Designing a minibinder for a DUF5640 domain-containing protein

The target, a DUF5640 domain-containing protein from Lentilactobacillus hilgardii: MTLLKPGIITTAVFSFALFSGSTVLAKDTALKPIPSTLRGTWKGSYTTTDAGYSFTLTVSKYRLTQNGINFNMQSDRNSKSSTGFIMSNKPNKKGYWKFTLTVSHDKMYLKRTKKNGKTALIRYSYDTHQKPVVQYLYK

The starting design, a 90-residue minibinder: GITQEEMDKVVDKLKGIDVKDSEKIEEAIKEEFSKIKTARDLIKLYQAISEYYGEEYAKGENVNETEVAMALARHLFVSTLRDKGWLINQ

A model of the two together, with the target as the first chain:
Amino acid sequence: MTLLKPGIITTAVFSFALFSGSTVLAKDTALKPIPSTLRGTWKGSYTTTDAGYSFTLTVSKYRLTQNGINFNMQSDRNSKSSTGFIMSNKPNKKGYWKFTLTVSHDKMYLKRTKKNGKTALIRYSYDTHQKPVVQYLYK
Amino acid sequence: GITQEEMDKVVDKLKGIDVKDSEKIEEAIKEEFSKIKTARDLIKLYQAISEYYGEEYAKGENVNETEVAMALARHLFVSTLRDKGWLINQ
């Protein structure tokens, strides 16, 4: 919140285009694949007081796709790719894997879990608001 | 609730704004979202805006700028839900 400039958008969470840069740095630095337990196509929603809005999140080895927009894993934390993210090297103590956009620094945490007996991802999404958006996504 | 004609007028307003002018786009979407009285209508309007920018994205001409507009619309949608107290965490 404290670093927003007037007329500049700093909180865009996971929207984009795929970059195919000529530098090839991502391939040469041995990207760590997203854990297979997180992979797949998951359905989530924004639940509101009087309606729901559904979306899909597709998780592959090096890519996150939401609403048709591809986010590609980067090897460099300082990447200028507007669709670039980095992933934490290991899960935190609670089992969450951290994903950080390289330009905006917005964060998303994902963990495979069970909710009401069903396989799910629990997702925490952080932007400029103090509290995260919390969602369960299902296959 | 919000009508198709009302949503079409909002989309027409956005069509009149250069996709590179992120400040004007932000201002326009924020203004239109502020008028909405229910979460259901906000969702409908966001979907209409998202469809418009999705069509523009598919044209391939101003991909980066359109991507920023899509991200802005999504951010303002979620932010408005949160500001109005309509978003329910799970």
């Amino acid at each position: 919140m404290t670093l927003l400039k007037p007329g500049i958008i700093t909180t865009a969470v996971f929207s984009f285009a795929l970059f195919s840069g000529s530098t090839v740095l991502a391939k040469d630095t041995a990207l760590k694949p997203i854990p297979s337990t997180l992979r797949g196509t998951w359905k989530g929603s924004y639940t509101t007081t009087d309606a729901g809005y559904s979306f899909t999140l597709t998780v592959s080895k090096y890519r996150l796709t939401q609403n048709g927009i591809n986010f590609n894993m980067q090897s460099d934390r300082n990447s200028k790719s507007s669709t670039g993210f980095i992933m934490s090297n290991k899960p935190n103590k609670k089992g969450y894997w951290k994903f950080t956009l390289t330009v905006s620094h917005d964060k998303m945490y994902l963990k495979r879990t069970k909710k009401n007996g069903k396989t799910a991802l629990i997702r925490y999404s952080y932007d400029t608001h103090q509290k995260p958006v919390v969602q369960y996504l299902y296959k | 609730g919000i009508t198709q004609e009302e949503m079409d007028k909002v989309v027409d307003k956005l069509k009149g704004i250069d996709v590179k002018d992120s400040e004007k786009i932000e201002e326009a979407i924020k203004e239109e979202f502020s008028k909405i009285k229910t979460a259901r209508d906000l969702i409908k309007l966001y979907q209409a805006i998202s469809e418009y920018y999705g069509e523009e994205y598919a044209k391939g001409e101003n991909v980066n700028e359109t991507e920023v507009a899509m991200a802005l619309a999504r951010h303002l949608f979620v932010s408005t839900l949160r500001d109005k107290g309509w978003l329910i965490n799970q």

The site is built mainly from target strands and their connecting loops. At the start, the binder's third and fourth helices rest on target Tyr46, Thr48, Ala51 and Tyr53, while its C-terminal tail pairs with the backbone of target Thr47, Thr49 and Val134. All structures and outcomes here are computed from predicted interfaces, not measured.

What does Glu67Lys/Trp86Phe do, given that Glu67 in helix 4 grazes target Ile69 and Thr83, and Trp86 in the tail shares a backbone hydrogen bond with target Thr49? It is predicted to impair binding severely, and no reliable complex emerges. Phenylalanine can make the same backbone bond, so the old contacts do not explain the loss.

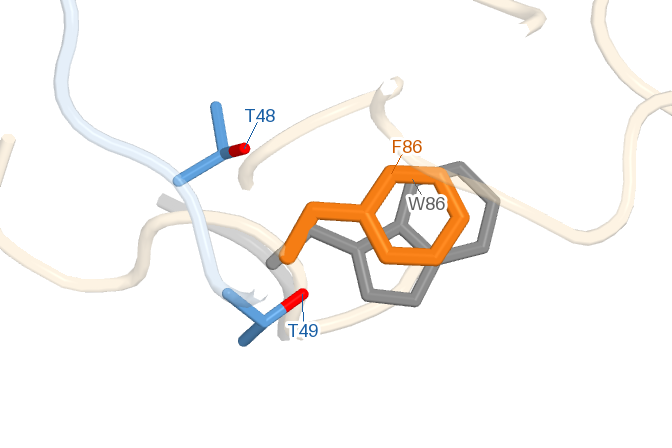
Trp86Phe near target Thr48 and Thr49, with the old side chain gray, the new one orange and target residues blue. Here and below, any dashes link polar atoms that lie close in one sampled model; the text counts only contacts that most of the models share.

How does Leu72Val/Asp83Ser/Asn89Asp fare? In helix 4, Leu72 has no lasting contact and Asp83 brushes target His129, while the tail's Asn89 hydrogen-bonds to the backbone of target Pro132 and Val134. The variant is predicted to bind far worse, with no dependable placement. Aspartate lacks asparagine's side-chain hydrogen-bond donor, which may contribute.

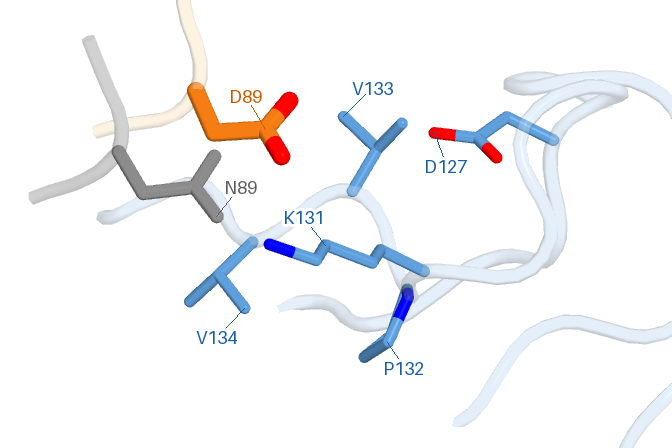
Asn89Asp beside target Pro132, Val133 and Val134.

Binder Arg40 in helix 3 hydrogen-bonds to target Asp50, and Leu87 in the tail lies against target Tyr46 and Val133. What follows from Arg40Tyr/Leu87Trp? The pair is predicted to diminish binding sharply, leaving the complex uncertain. Tyrosine may not reproduce arginine's polar contact, or tryptophan may crowd the leucine's niche.

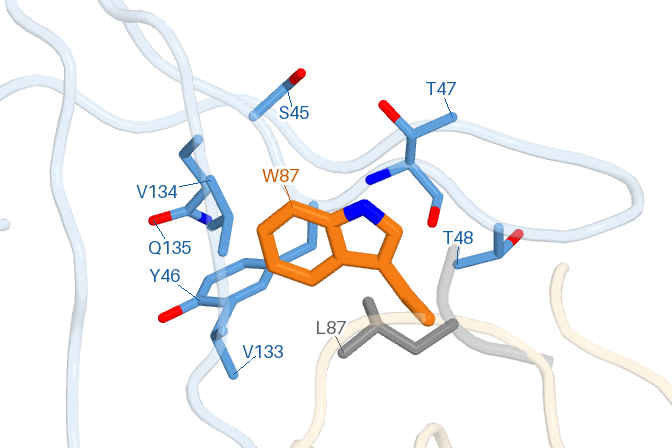
Leu87Trp among target Tyr46, Thr47 and Val133.

What about Arg40Val/Ile43Leu/Glu67Arg? Arg40 touches target Asp50 and Ala51, its helix neighbor Ile43 meets target Ala51 and Tyr53, and Glu67 skims the surface. This set is predicted to bind much worse and cannot be confidently placed. Losing arginine's reach or isoleucine's shape could matter, but the changes cannot be separated.

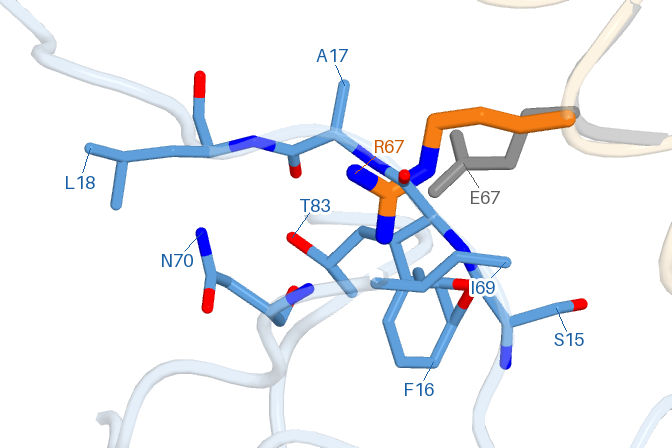
Glu67Arg near target Phe16, Ile69, Asn70 and Thr83.

At the tail's tip, Asn89 and Gln90 hydrogen-bond along the target backbone between Pro132 and Tyr136. How does Asn89Leu/Gln90Met affect binding? It is predicted to impair it greatly, and no trustworthy arrangement results. Hydrophobic side chains probably substitute poorly for amides that engage backbone groups.

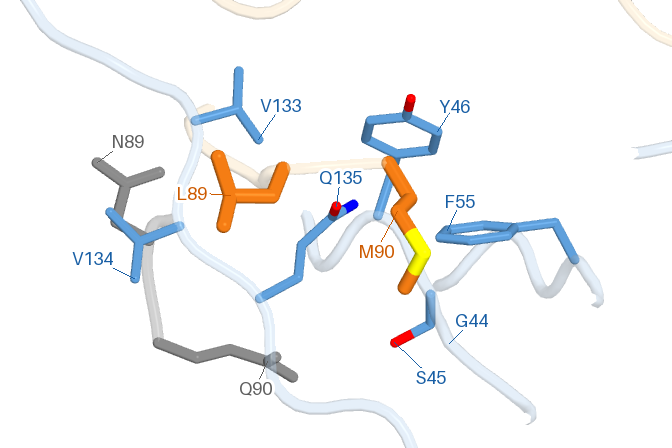
Asn89Leu/Gln90Met alongside target Val133, Val134 and Gln135.

What is the effect of Ala39Tyr/Arg74Lys, where Ala39 in helix 3 touches target Thr48 and Arg74 in helix 4 sits near the like charge of target Arg123? Much worse binding is predicted, without a clear binding mode. Tyrosine may be too large for alanine's space, and lysine keeps the positive charge.

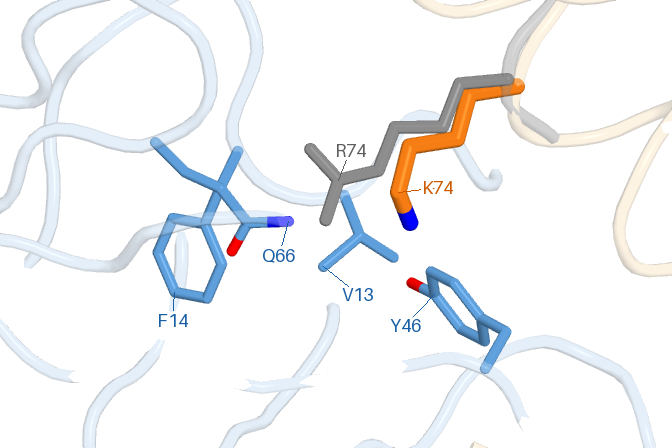
Arg74Lys near target Phe14, Tyr46 and Gln66.

The binder's own Tyr46, in helix 3, leans on target Tyr53, and its Leu87 on target Tyr46 and Val133. What does Tyr46Phe/Leu87Asp bring? It is predicted to diminish binding heavily, and the binder's position is unresolved. Putting a charge against hydrophobic partners seems a likelier cause than removing a hydroxyl.

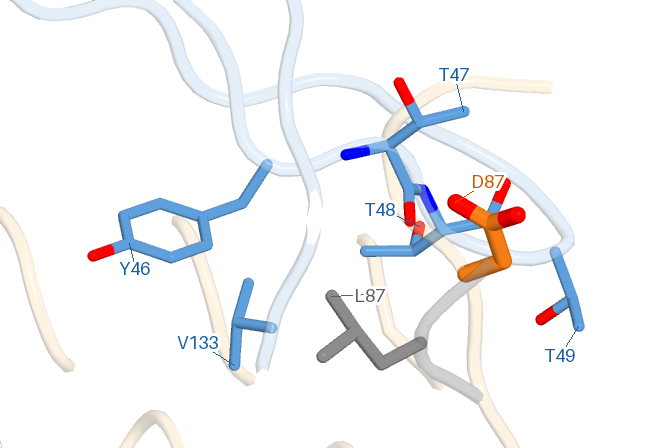
Leu87Asp next to target Tyr46 and Val133.

How does Phe77Tyr/Gln90Asn perform, when Phe77 in helix 4 contacts target Tyr53 and Gln90 runs along target Val134 to Tyr136? It is predicted to bind far worse, with no convincing fit. Both changes are conservative, but the added hydroxyl may be awkward to bury, and the shorter amide may fall short of its partner.

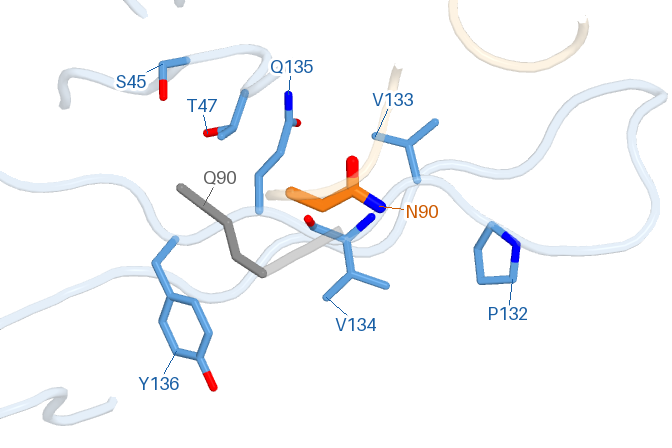
Gln90Asn beside target Val134, Gln135 and Tyr136.

Binder Arg40 bonds to target Asp50, Val78 in helix 4 rests on target Tyr46, and Asn89 bonds to target Pro132 and Val134. What happens with Arg40Lys/Val78Phe/Asn89Leu? These changes are predicted to impair binding severely, and no reliable contacts can be assigned. Phenylalanine may crowd the target's ring, and leucine again removes an amide, though neither is tested alone.

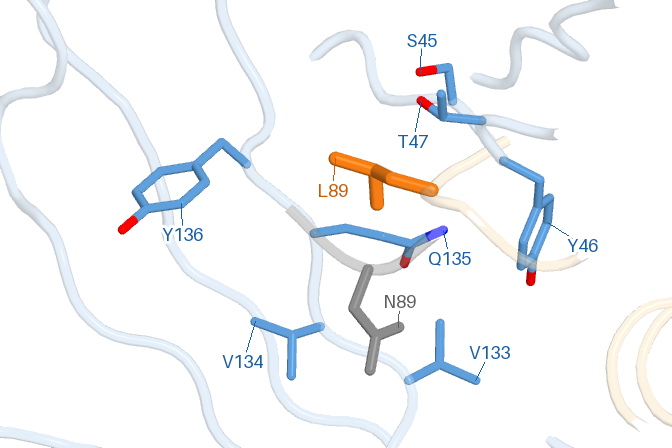
Asn89Leu near target Val133, Val134 and Gln135.

What comes of Lys20Glu/Thr38Ser/Glu55Lys? Lys20 in a loop and Glu55 in helix 3 have no steady partner on the target, and loop residue Thr38 just reaches target Asp50. The trio is predicted to improve binding greatly and replaces the start as the working design. The new residues touch no more than the old, but the binder shifts. Its Tyr57 now meets target Ile69 and hydrogen-bonds to target Thr83, and its Arg74 leaves target Arg123, although its Leu87 loses target Tyr46. The benefit appears indirect, perhaps arising from redistributed surface charge.

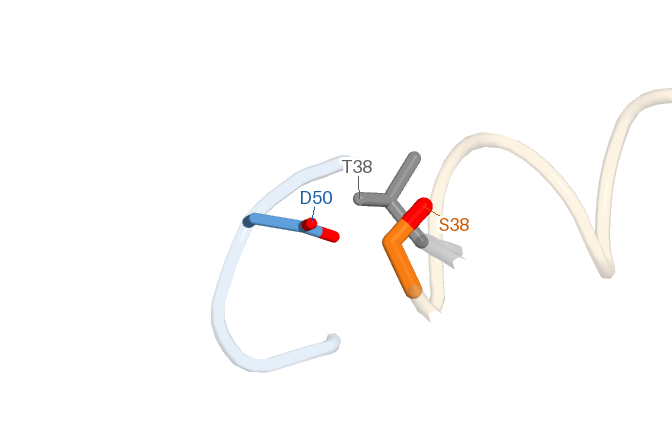
Thr38Ser beside target Asp50.

In the working design, Gln47 of helix 3 touches target Tyr53, and Val78 touches target Tyr46 and Asp127. How does Gln47Glu/Val78Met compare? It is predicted to bind much worse. The binder moves: Glu47 meets target Ile8 instead, Met78 keeps only target Tyr46, and binder Tyr57 loses its recent contacts. A charge beside an aromatic ring, or the longer methionine, may unseat the helices.

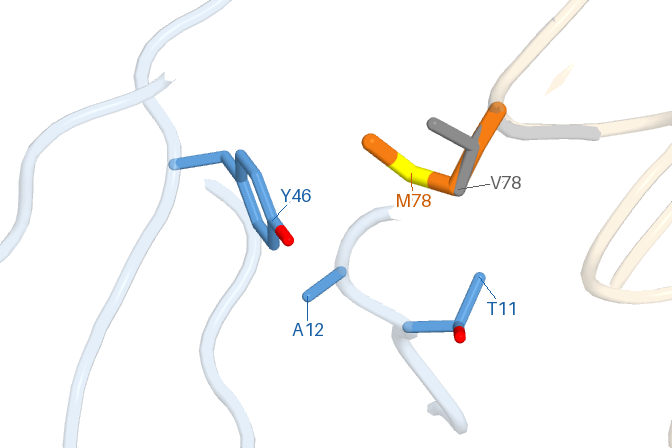
Val78Met near target Thr11, Ala12 and Tyr46.

In helix 4, Arg74 now forms a salt bridge with target Asp106, and Ser79 hydrogen-bonds to target Thr128. What does Arg74Phe/Ser79His do? It is predicted to boost binding strongly, and both changes are carried forward. Phe74 lies against target Tyr46 and Gln66, and His79 hydrogen-bonds to target Asp127. As the binder resettles, its Glu67 gains target Asn70 and its Val68 gains target Ser82, while its Gln47 and Tyr57 give up contacts. A ring plausibly suits the neighboring target tyrosine, but neither change can take sole credit.

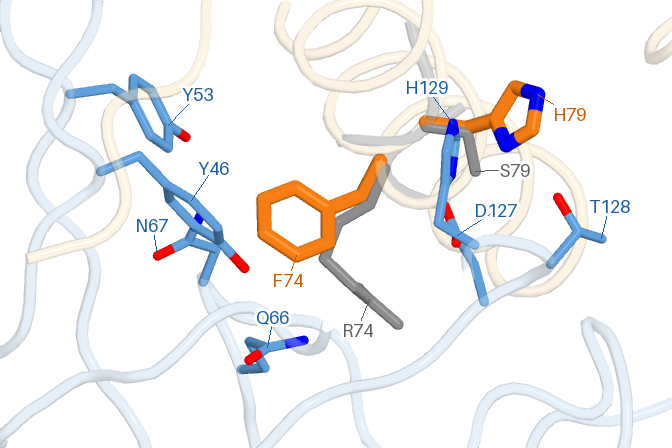
Arg74Phe/Ser79His with target Tyr46, Gln66, Asp127 and Thr128.

What results from Tyr46Val/Trp86Glu/Ile88His? Binder Tyr46 contacts target Tyr53, while Trp86 and Ile88 pair with the backbone of target Thr49 and Thr47, respectively, and nestle against them. The set is predicted to diminish binding drastically, leaving no credible complex. Backbone pairing may need the support of large hydrophobic side chains, and valine may not reach the target's ring.

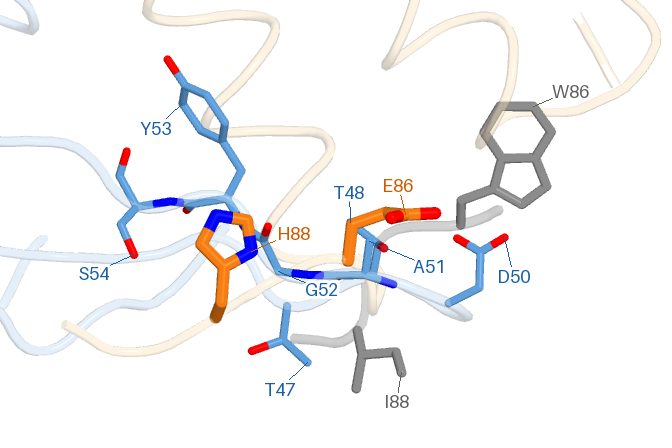
Trp86Glu/Ile88His near target Thr47, Thr48 and Asp50.

How does Glu65Ile/Ala71Thr fare in helix 4, where Glu65 grazes target Ser81 and Ala71 sits against target Phe71? It is predicted to bind worse. Ile65 finds no stable partner, Thr71 only brushes target Phe71, and binder Glu67 and Val68 lose target Asn70 and Ser82. The branched threonine may keep the helix from seating closely.

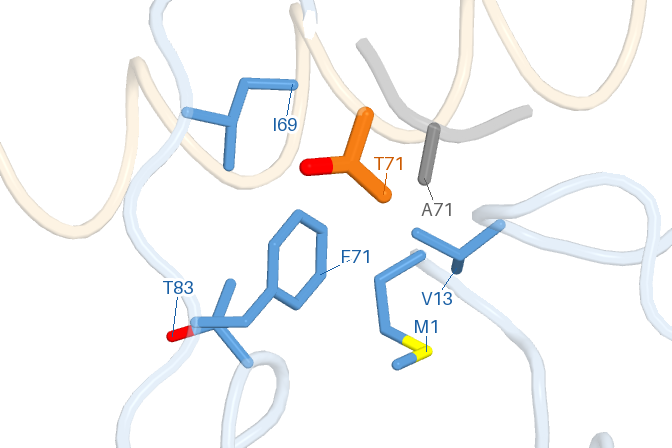
Ala71Thr among target Ile69, Phe71 and Thr83.

Binder Phe74 rests on target Tyr46 and Gln66, while Asp83 and the tail's Gly85 lightly touch target His129 and Thr49, respectively. What about Phe74Ile/Asp83Val/Gly85Tyr? This combination is predicted to impair binding greatly, and its placement is uncertain. The lost ring could matter, as could the loss of glycine's flexibility where the tail leaves the helix.

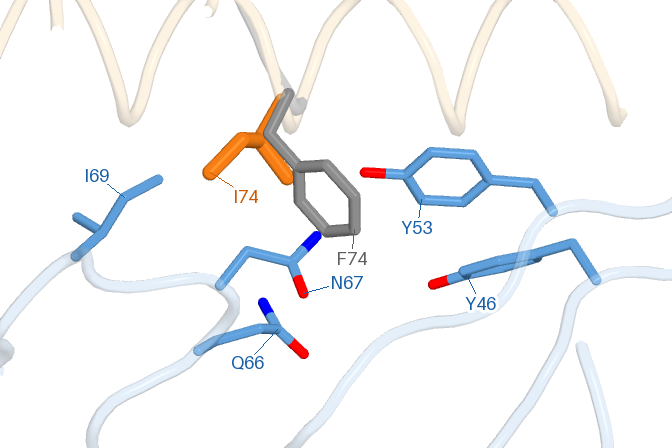
Phe74Ile near target Tyr46, Tyr53 and Gln66.

What does Val68Glu/Phe77Ile/Trp86Gln do, when Val68 contacts target Ser82 and Val103, Phe77 target Tyr53, and Trp86 target Thr49? The variant is predicted to bind far worse. Glu68 and Ile77 hardly reach target Ser82 and Tyr53, and Gln86 keeps only the backbone bond. Binder Ala71, Leu72 and His75 also lose contacts, suggesting that reduced hydrophobic packing loosens helix 4.

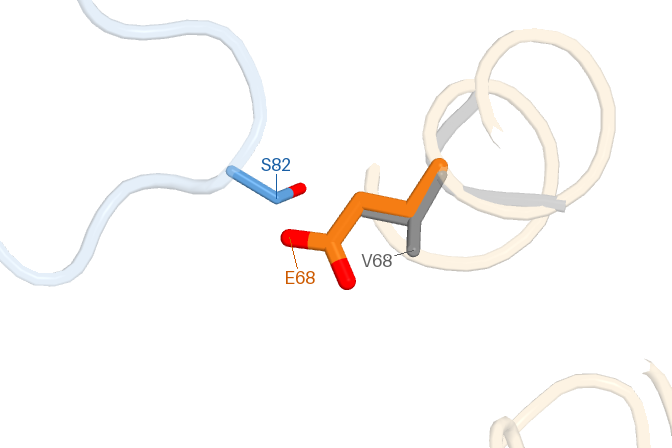
Val68Glu beside target Ser82.

Binder His79 hydrogen-bonds to target Asp127, and Leu87 again touches both target Tyr46 and Val133. How does His79Ser/Leu87Ile compare? It is predicted to diminish binding. Ile87 keeps both partners, but Ser79 merely skims target His129, and helix 4 shifts toward target Thr11, Ala12 and Ser15. The missing histidine bond is a plausible cause, though isoleucine's shape may contribute.

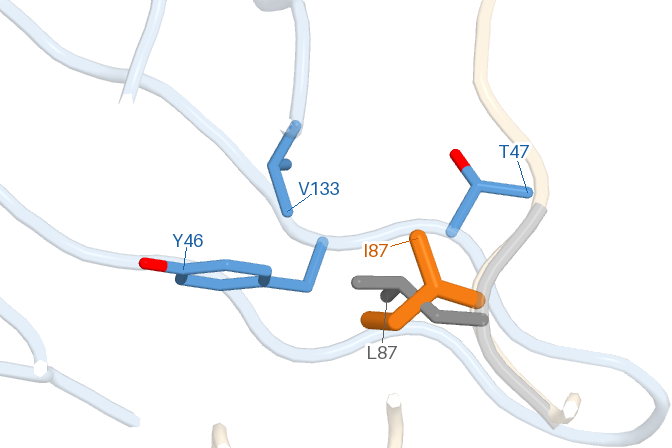
Leu87Ile with target Tyr46, Thr47 and Val133.

What follows from His75Gln/His79Ser, given that His75 in helix 4 touches target Ser104 and hydrogen-bonds to target Asp106, while His79 bonds to target Asp127? The pair is predicted to impair binding severely. Gln75 moves to target Ser15 and Phe16, Ser79 has no lasting contact, and binder Val68 loses target Ser82 and Val103. The histidines may hold the helix in register through the two aspartates.

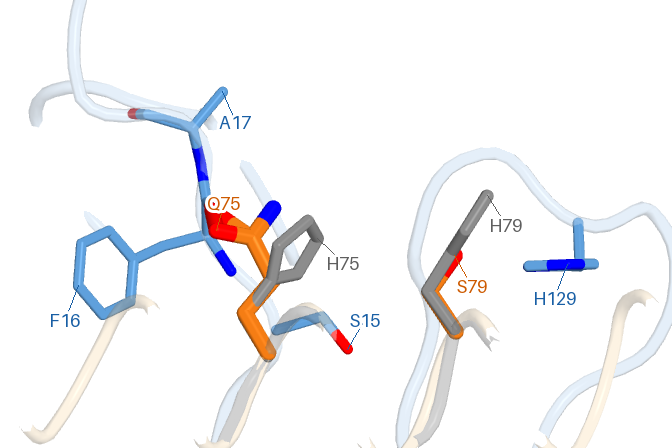
His75Gln/His79Ser near target Ser15, Phe16 and His129.

The best design overall carries Lys20Glu/Thr38Ser/Glu55Lys/Arg74Phe/Ser79His and is predicted to bind far better than the start, with a confidently modelled interface: GITQEEMDKVVDKLKGIDVEDSEKIEEAIKEEFSKIKSARDLIKLYQAISEYYGKEYAKGENVNETEVAMALAFHLFVHTLRDKGWLINQ

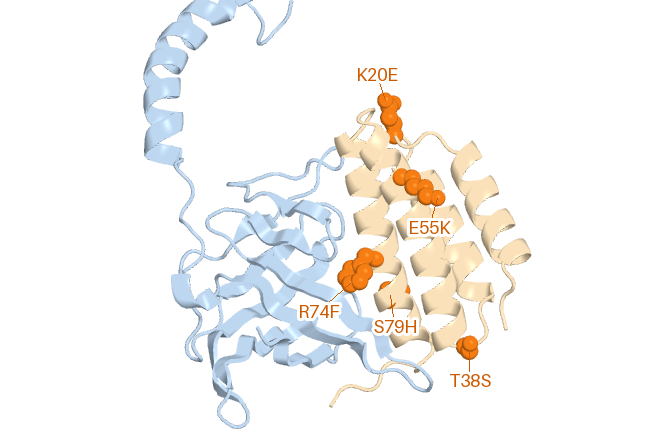
The final complex, with the target pale blue, the binder pale orange and side chains that differ from the start as orange spheres.

Because every trial combines changes, preferences at single positions are inferences. The predictions favor a binder that covers the target's exposed tyrosines with hydrophobic and aromatic side chains: binder Ile43, Tyr46 and Phe77 on target Tyr53, and binder Phe74, Val78 and Leu87 on target Tyr46. They favor small residues at binder positions 39 and 71, and a compact hydrophobic one at 68.

Around that core, they favor polar anchors: binder Arg40 at target Asp50, Glu67 at target Asn70, His75 at target Asp106, and His79 and Arg82 at target Asp127. The favored tail pairs with target Thr47 and Thr49 through bulky Ile88 and Trp86. It also retains Asn89 and Gln90, although these make no steady contact in the final model. The predictions argue against putting charges at hydrophobic contacts, enlarging closely seated side chains, and removing the aromatic rings or histidines of helix 4.